Biochemist: An arginine on a helix of our target, the S23 ribosomal protein from Prevotellaceae, sits among aromatic and acidic side chains of the starting antibody Fv.

The target sequence is: MNSKDYTFCFESIIAWQKAHAFVLLVYQITKLFPDEERFGLTSQFRRAAVSIEANIAEGYKKVGRQDKLRFMNIAQGSLEECRDYIILSRDLNYINRDQFHLLYDSITEASKLLNAYCNGIINNRALEQKI

The starting Fv is: VH: EVQLVQSGAEVKKPGESLKISCKGSGYTSPYYSDGWVRQMPGKGLEWMGIIYAHKSDIRYSPSFQGQVTISADKSITTAYLQWSSLKASDTAMYYCARKFLLRRFDPSLLWGQGTLVTVSS VL: DIVMTQTPLSSPVTLGQPASISCRSSQSLVDRFGFTYLSWLQQRPGQPPRLLIYEASNRDSGVPDRFSGSGAGTDFTLKISRVEAEDVGVYYCMQDTEYPYTFGGGTKVEIK

Folding the sequences together gives this model.
């Protein structure tokens, strides 16, 4: 039996795994935000974080590389939006030094893996065109 | 309330193994760091190493690299310091110093009560 | 390794008078994001260490306001504005900027 035969294929994408770890961390840390932010920064940060992993998963099943890359670009945009929210959360004193670095290291790892995933899609298109 | 409790005092002979523990109660997340600090009798503090439990990232002071093993059991919020073969020069007080990374926590760095290890021939 | 140099080694102080402890690091304790990695610890006789000040100047919870930290870069100071009997002990600075983490040699505060 081959793992490629299972319905969990997007879960095998390392970029998705790292984005998912980041999303879980955002939810845990934003629980500490003031109640006044419940429909403000807490909601906005969580929405942007979820968008990263959701667009990776959606792009996985798209036909055609251009369509896949479009969803990856949306994920990249949401990822940078989250980086802005990490900085904002620090400047609003909602997160301490250790929480800042925990978030920042996690999003940096997700960013690296997402960029690598995008490059893999580009290179496969070049290889497939030779066939 | 979050509390940090170390295992009890140990009296050992040179060459024996030992594993001491540092357990956090009131916090059940793998997101903690645990540093180990040695204090020899009448001396200052010496950092031995640290583990970040959530990613199992372990760093040792060069003075303690290969001398001890630091580990954690994330399921019970516990960290360990271990010797495979104790020496008389290991006689000291050993402290754990912990941060809980997913809470706004006061104190920001919590210290265990210490574990006195006595190694005598 | 970052060397942490504390002065004085001993600080005998009359009750109610101020005490000042200096800590110098061999290199900057500030990261690229502007965070400072300097803490002050208190160890009362027979007790484990206790965090007093984190990030150079922030008092930890339950620390009396007679304790204050200041400094930046490589030079840091802990001040006790009015020394009380319970302040007797050894004070350490600590850096966690880079591995290995290191402590100053300690400063013994005692009542003369």
């Amino acid at each position: 039996m081959n793992s490629k035969d299972y319905t969990f294929c997007f879960e095998s994408i390392i970029a998705w795994q790292k984005a998912h770890a980041f999303v879980l961390l955002v939810y845990q840390i934003t629980k500490l935000f003031p109640d006044e932010e419940r429909f403000g920064l807490t909601s906005q940060f969580r929405r942007a974080a979820v968008s990263i992993e959701a667009n990776i998963a959606e792009g996985y099943k798209k036909v055609g590389r251009q369509d896949k890359l479009r969803f990856m670009n949306i994920a990249q945009g949401s990822l940078e939006e989250c980086r802005d929210y990490i900085i904002l959360s620090r400047d609003l004193n909602y997160i301490n030094r250790d929480q800042f670095h925990l978030l920042y290291d996690s999003i940096t790892e997700a960013s690296k893996l997402l960029n690598a995933y995008c490059n893999g899609i580009i290179n496969n298109r070049a290889l497939e065109q030779k066939i | 309330e979050v509390q940090l409790v170390q295992s009890g005092a140990e009296v050992k002979k040179p060459g024996e193994s030992l594993k001491i523990s540092c357990k956090g109660s009131g916090y059940t997340s793998p997101y903690y760091s645990d540093g180990w600090v040695r204090q020899m009798p009448g001396k200052g503090l010496e950092w031995m190493g640290i583990i970040y439990a959530h990613k199992s990232d372990i760093r040792y002071s060069p003075s303690f690299q290969g001398q001890v093993t630091i580990s954690a059991d994330k399921s019970i919020t516990t960290a360990y310091l271990q010797w495979s073969s104790l020496k008389a020069s290991d006689t000291a007080m050993y402290y754990c110093a912990r941060k809980f990374l997913l809470r706004r926590f006061d104190p920001s760095l919590l210290w265990g009560q210490g574990t006195l290890v006595t190694v005598s021939s | 390794d970052i060397v942490m140099t504390q002065t004085p080694l001993s600080s005998p102080v009359t009750l109610g008078q101020p005490a000042s402890i200096s800590c110098r690091s061999s290199q900057s304790l500030v990261d690229r994001f502007g965070f400072t990695y300097l803490s002050w610890l208190q160890q009362r006789p027979g007790q484990p260490p206790r965090l007093l000040i984190y990030e150079a100047s922030n008092r930890d919870s339950g620390v009396p306001d007679r304790f204050s930290g200041s400094g930046a870069g490589t030079d840091f100071t802990l001040k006790i504005s009015r020394v009380e009997a319970e302040d007797v002990g050894v004070y350490y600075c600590m850096q966690d900027t880079e591995y290995p983490y290191t402590f100053g040699g300690g400063t013994k505060v005692e009542i003369k």

How should I read the trials?

Structural biologist: Every structure and outcome here is computed, with designs judged at their predicted interface, and nothing is measured. Numbering runs sequentially along each chain. Antibody residues are marked heavy or light, and the rest, like that arginine, R97, are the target's. Each trial is compared with the parent sequence, the best design so far.

Biochemist: What does heavy Y31L + light D31L do?

Structural biologist: Heavy Y31, in CDR-H1, rests against target L25 and L102, while light D31, in CDR-L1, hydrogen-bonds to H101. Predicted affinity is about the same, so the parent sequence stays. Heavy L31 touches L25 and Q28, and light L31 finds no lasting partner. Leucine may be an adequate hydrophobic substitute for the tyrosine, and the aspartate's bond looks dispensable here.

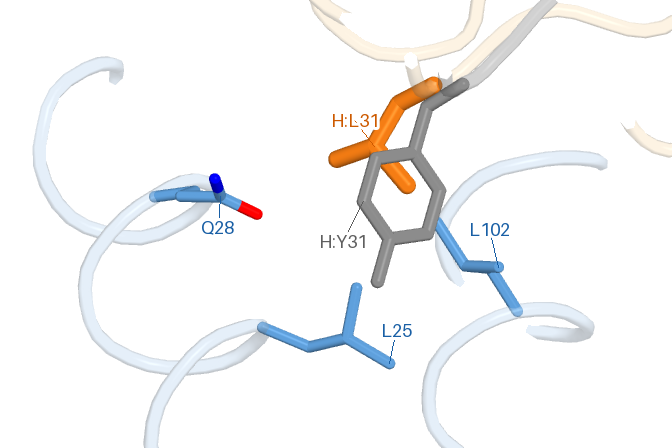
Heavy Y31L beside target L25, Q28 and L102, with the old side chain gray, the new one orange and target residues blue. In every panel, a dashed line is a polar contact in that particular model; some don't hold up in repeat predictions, and the text doesn't count them.

Biochemist: And light F33L + light D96T?

Structural biologist: Light F33, in CDR-L1, lies against F100, H101 and Y104, and light D96, in CDR-L3, forms a salt bridge with R97. Predicted affinity hardly moves, and neither change is kept. The leucine meets R90 instead, while the threonine has a backbone hydrogen bond with R97 that may offset the lost bridge.

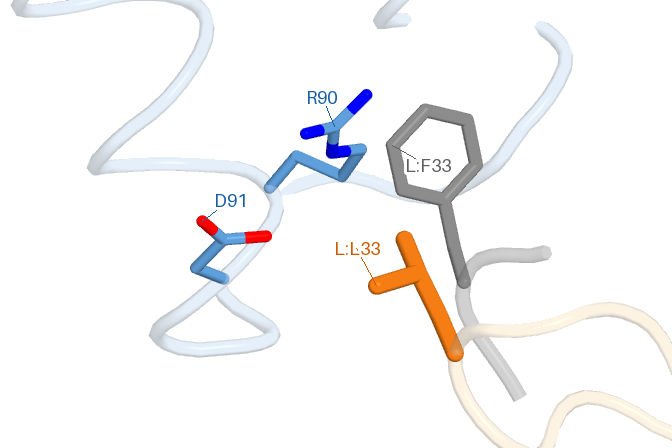
Light F33L near target R90 and D91, with the old binder laid onto the new pose.

Biochemist: What if two CDR-L1 rings become small and polar, with light F33S + light F35N?

Structural biologist: Light F33 covers that aromatic patch, and light F35 contacts R90, R97 and F100. This is a comparable predicted binder, and the parent sequence stands. Both new residues only graze the target, and hydrogen bonds to H101 disappear, though light D96 gains a backbone bond with R97. The contacts don't explain why the losses cost so little.

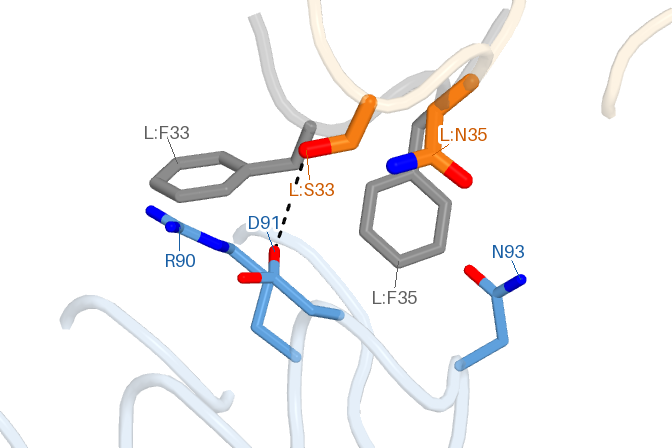
Light F33S + light F35N near target R90, D91 and N93, with the old binder laid onto the new pose.

Biochemist: How does heavy K99M + heavy L102V fare in CDR-H3?

Structural biologist: Heavy K99 forms a salt bridge with D98, despite lying near the positive R97, and heavy L102 sits against Q28 and I29. Predicted affinity falls. Valine retains both partners, but methionine only brushes R97 and D98. The lost charge pair is the likelier cause, although the smaller valine may contribute.

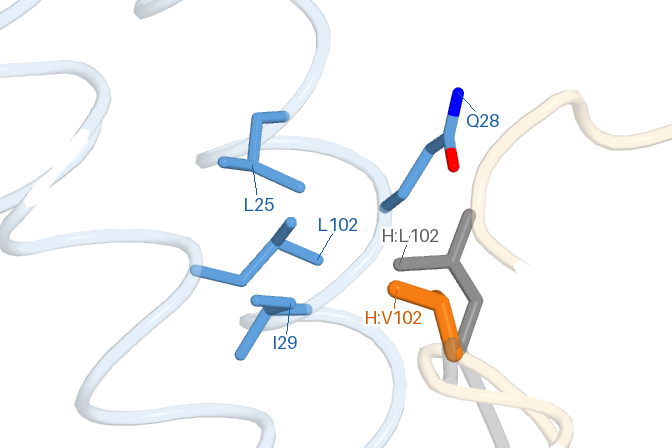
Heavy L102V with target L25, Q28, I29 and L102.

Biochemist: What about heavy L102I + light Y37F?

Structural biologist: The leucine touches Q28 and I29, while light Y37, in CDR-L1, leans on R97 and hydrogen-bonds to H101. Predicted affinity rises, and both changes enter the parent sequence. Isoleucine keeps the leucine's partners and reaches target L102, and phenylalanine stays on R97 without the hydrogen bond. A closer nonpolar fit may be responsible, but neither change can be credited alone.

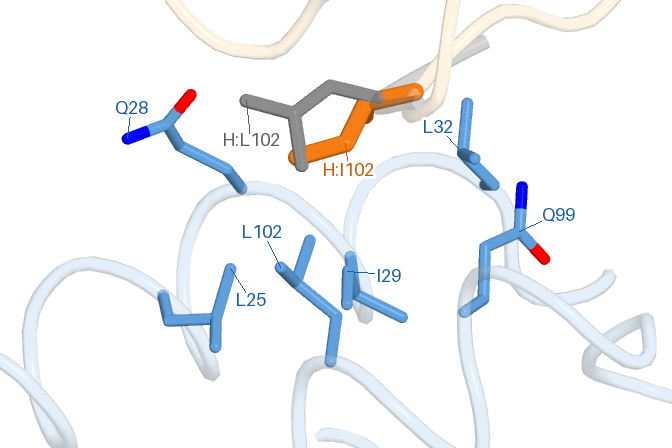
Heavy L102I among target L25, Q28, I29, L32, Q99 and L102.

Biochemist: From there, what happens with heavy Y31S + heavy I102Q?

Structural biologist: Between them, the tyrosine and isoleucine cover target L25, Q28, I29 and L102. The result is a far poorer predicted binder. Serine hydrogen-bonds to Q28 and glutamine rests against it, but neither holds the surrounding hydrophobic residues. This patch probably needs nonpolar cover that a hydrogen bond cannot replace.

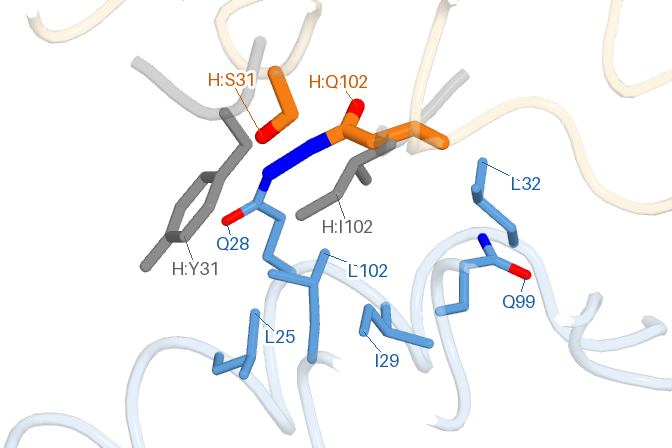
Heavy Y31S + heavy I102Q with target L25, Q28, I29, L32, Q99 and L102.

Biochemist: And heavy R103T + light F35Y?

Structural biologist: Heavy R103, in CDR-H3, only skims L32 and Q99, while light F35 contacts R90, N96, R97 and F100. This is a better predicted binder and becomes the parent sequence. Threonine remains peripheral, and tyrosine exchanges N96 for H101. Nearby, light F37 also reaches H101, and light T36 gains a backbone hydrogen bond with R97. CDR-L1 may be seating better, outweighing some lost heavy-chain contacts, though either change could drive that.

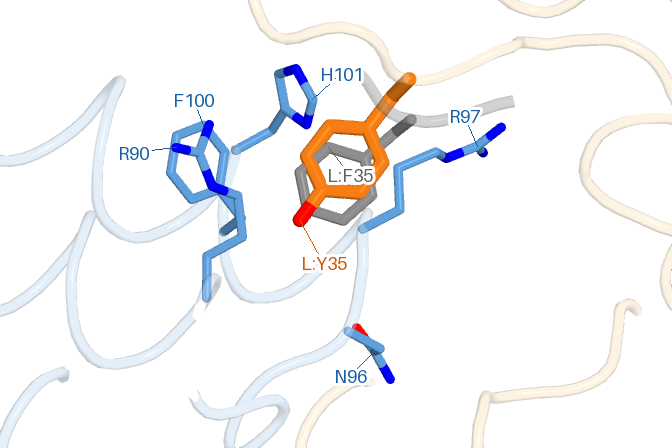
Light F35Y beside target R90, N96, R97, F100 and H101.

Biochemist: What comes of heavy I102D + light F33S?

Structural biologist: The isoleucine lies on Q28 and I29, the phenylalanine on F100 and Y104. Predicted affinity falls sharply. The complex cannot be modelled reliably, so there are no new contacts to read. Since light F33S was tolerated in an earlier pairing, I suspect the cost of putting a charge against a largely hydrophobic patch.

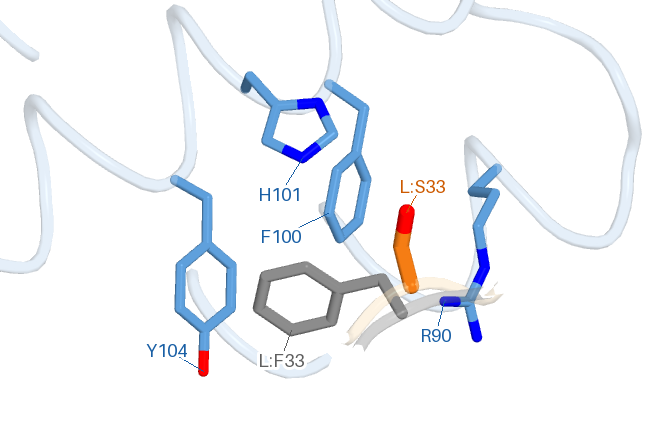
Light F33S near target R90, F100, H101 and Y104, with the variant laid onto the earlier design's pose.

Biochemist: How about two tyrosines, heavy I102Y + light F37Y?

Structural biologist: Heavy I102 meets Q28 and I29, and light F37 meets R97 and H101. The pair makes a much poorer predicted binder. Yet heavy Y102 adds L25, and light Y37 recovers its hydrogen bond to H101, so the contacts offer no clear explanation. The bulky heavy-chain ring may fit awkwardly, or the light-chain hydroxyl may be costly to bury.

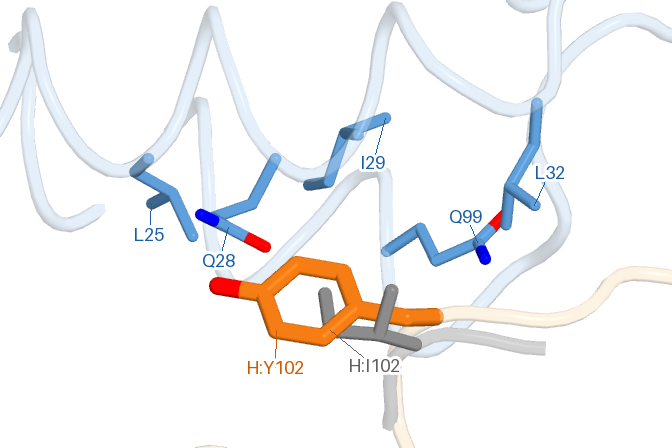
Heavy I102Y among target L25, Q28, I29, L32 and Q99.

Biochemist: And heavy K99T + light F37Y?

Structural biologist: The lysine pairs with D98, and the phenylalanine lies against R97 and H101. There is a large fall in predicted affinity. Threonine scarcely reaches D98. Tyrosine again bonds to H101, but light Y35 loses that histidine and light T36 loses its bond with R97. Removing the salt bridge plausibly hurts, as with methionine, and the hydroxyl may add to the cost.

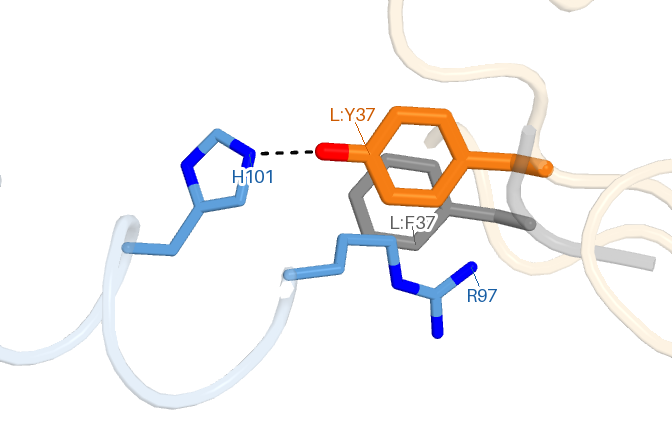
Light F37Y with target R97 and H101.

Biochemist: What does heavy L101F + light D31Y give?

Structural biologist: Heavy L101, in CDR-H3, touches target L102 and has a backbone hydrogen bond with Q99, while light D31 bonds to H101. Predicted affinity falls steeply. Phenylalanine keeps those contacts and adds D98. Tyrosine now rests on H101, while light Y35, T36 and F37 each lose a contact. The added bulk may crowd CDR-L1, but I can't separate the two changes.

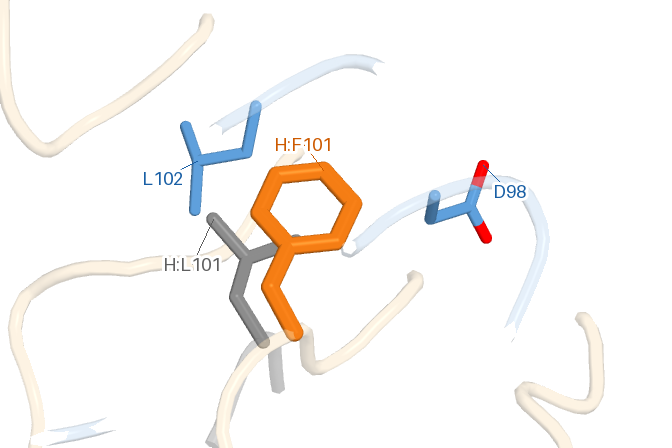
Heavy L101F beside target D98 and L102.

Biochemist: Suppose the side chains shrink, with heavy I102A + light F33G?

Structural biologist: The isoleucine covers Q28 and I29, and the phenylalanine covers F100 and Y104. That yields a far poorer predicted binder. Alanine retains only Q28, and glycine makes just a glancing contact with R90. Alanine is probably too short to fill the space, and glycine may loosen its loop.

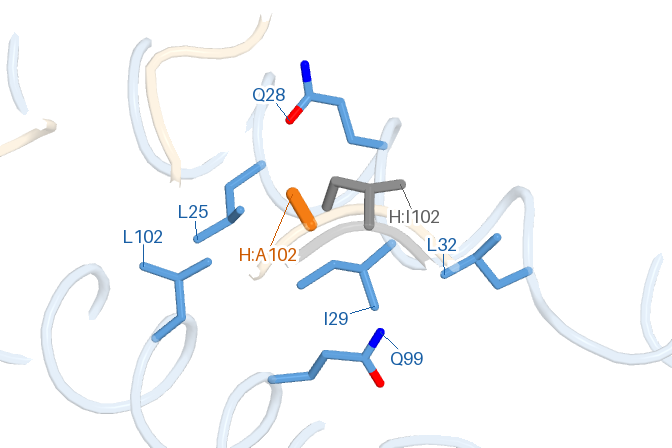
Heavy I102A with target L25, Q28, I29, L32, Q99 and L102.

Biochemist: What about light D31E + light E55R?

Structural biologist: Light D31 hydrogen-bonds to H101, and light E55, in CDR-L2, sits against R97. Predicted affinity falls a long way. The new glutamate preserves the H101 bond, but the arginine has no stable target contact, and several CDR-L1 contacts vanish. Replacing a negative charge with a positive one beside R97 is the likely problem.

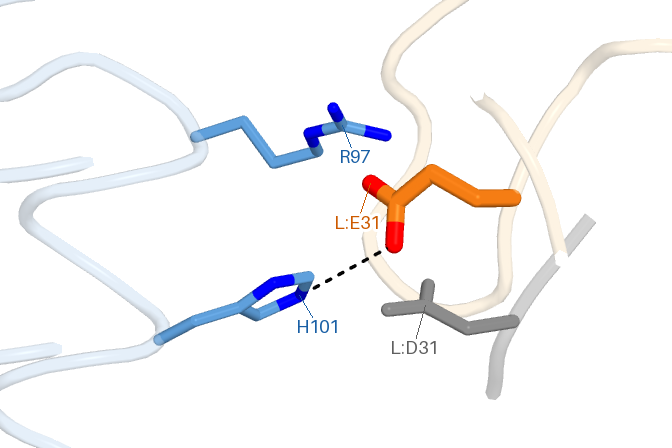
Light D31E near target R97 and H101.

Biochemist: And heavy I102N + light R32W?

Structural biologist: Heavy I102 rests on Q28 and I29, while light R32, in CDR-L1, just grazes Y104. The variant is a much poorer predicted binder. Asparagine still touches I29 and hydrogen-bonds to Q99 and the Q28 backbone, whereas tryptophan finds no consistent partner. Those bonds may not repay stripping water from the amide, though the tryptophan could also matter.

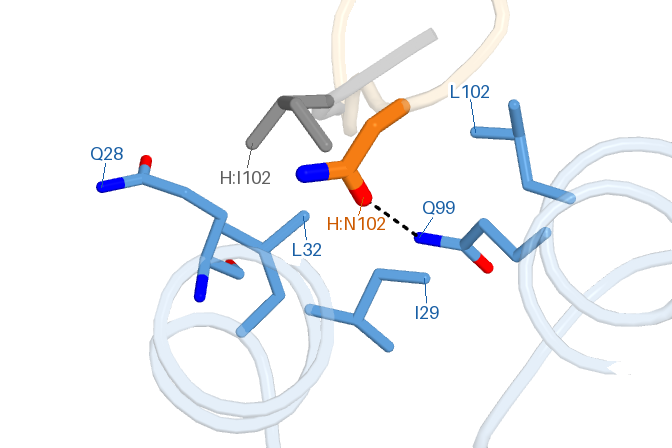
Heavy I102N among target Q28, I29, L32, Q99 and L102.

Biochemist: What happens with heavy S56N + heavy P107N?

Structural biologist: Neither the serine, in CDR-H2, nor the proline, in CDR-H3, has a sustained contact with the target. Predicted affinity rises, and both changes join the parent sequence. The asparagines also stay off the target, but heavy F105 gains a backbone hydrogen bond with N96. Removing proline's constraint may let CDR-H3 settle differently, although this trial doesn't isolate that change.

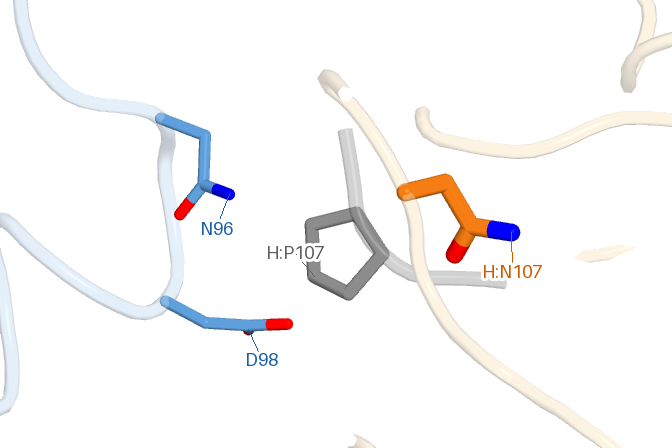
Heavy P107N with target N96 and D98.

Biochemist: How does heavy R104W + light F37Q do?

Structural biologist: Heavy R104, in CDR-H3, leans on L32, and light F37 on R97 and H101. Predicted affinity falls heavily. Tryptophan keeps the L32 contact. Glutamine touches and hydrogen-bonds to R97, but neither it nor light Y35 holds H101. Losing the light-chain ring seems the likelier cause, without clearing the tryptophan.

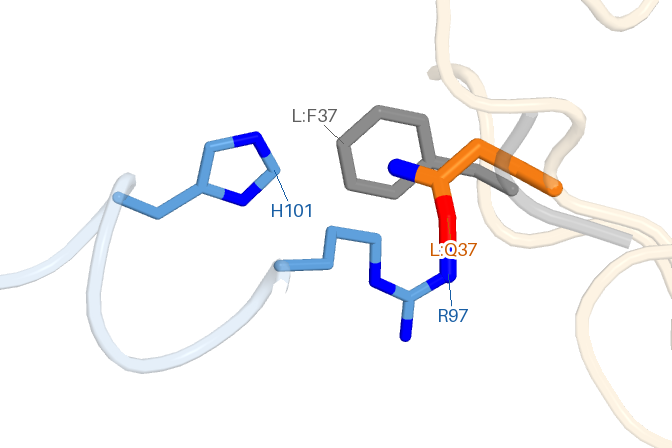
Light F37Q beside target R97 and H101.

Biochemist: And heavy D106R + light R32S?

Structural biologist: Heavy D106, in CDR-H3, brushes N96, and light R32 brushes Y104. Predicted affinity is essentially level, so the parent sequence stays. The new arginine lies against N96 and hydrogen-bonds to the backbones of N93 and I95, while serine has no regular partner. The new bonds may merely replace ones to water.

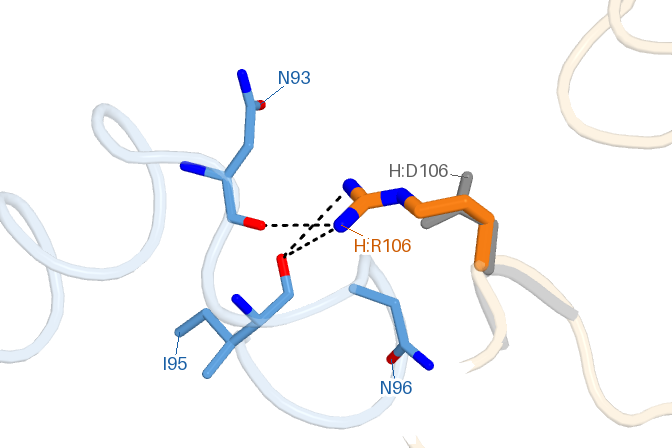
Heavy D106R near target N93, I95 and N96.

Biochemist: Which design comes out best overall?

Structural biologist: The one carrying heavy S56N + L102I + R103T + P107N and light F35Y + Y37F. It is a far better predicted binder than the start, with a confidently modelled interface.

Its sequence is: VH: EVQLVQSGAEVKKPGESLKISCKGSGYTSPYYSDGWVRQMPGKGLEWMGIIYAHKNDIRYSPSFQGQVTISADKSITTAYLQWSSLKASDTAMYYCARKFLITRFDNSLLWGQGTLVTVSS VL: DIVMTQTPLSSPVTLGQPASISCRSSQSLVDRFGYTFLSWLQQRPGQPPRLLIYEASNRDSGVPDRFSGSGAGTDFTLKISRVEAEDVGVYYCMQDTEYPYTFGGGTKVEIK

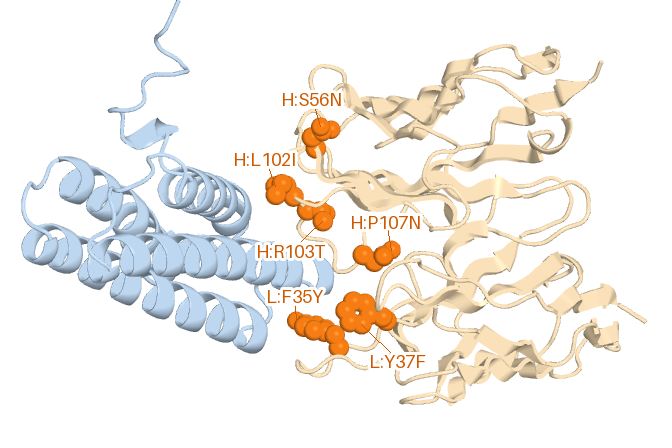
The whole final complex, with the target pale blue, the binder pale orange and side chains that differ from the start as orange spheres.

Biochemist: So what does this target want from a binder?

Structural biologist: The changes come in pairs, so individual preferences are inferred. Along the helix bearing L25, Q28, I29 and L32, the predictions favor hydrophobic cover: isoleucine at heavy 102, and tyrosine or leucine at heavy 31. They also favor complementary charges, with heavy K99 at D98 and an acidic light E55 beside R97. Around R97 and H101 they favor rings, with tyrosine at light 35 and phenylalanine at light 37, while light 33 appears more forgiving. Backbone hydrogen bonds with N96, R97 and Q99 complete the interface, so loop residues away from the target deserve attention too.

The predictions argue against tiny, polar, charged or bulky aromatic residues at heavy 102, removing the charge at heavy 99, a positive charge at light 55, and added rings at heavy 101 and light 31 together. Above all, they disfavor trading a good nonpolar fit at heavy 102 or light 37 for an extra hydrogen bond.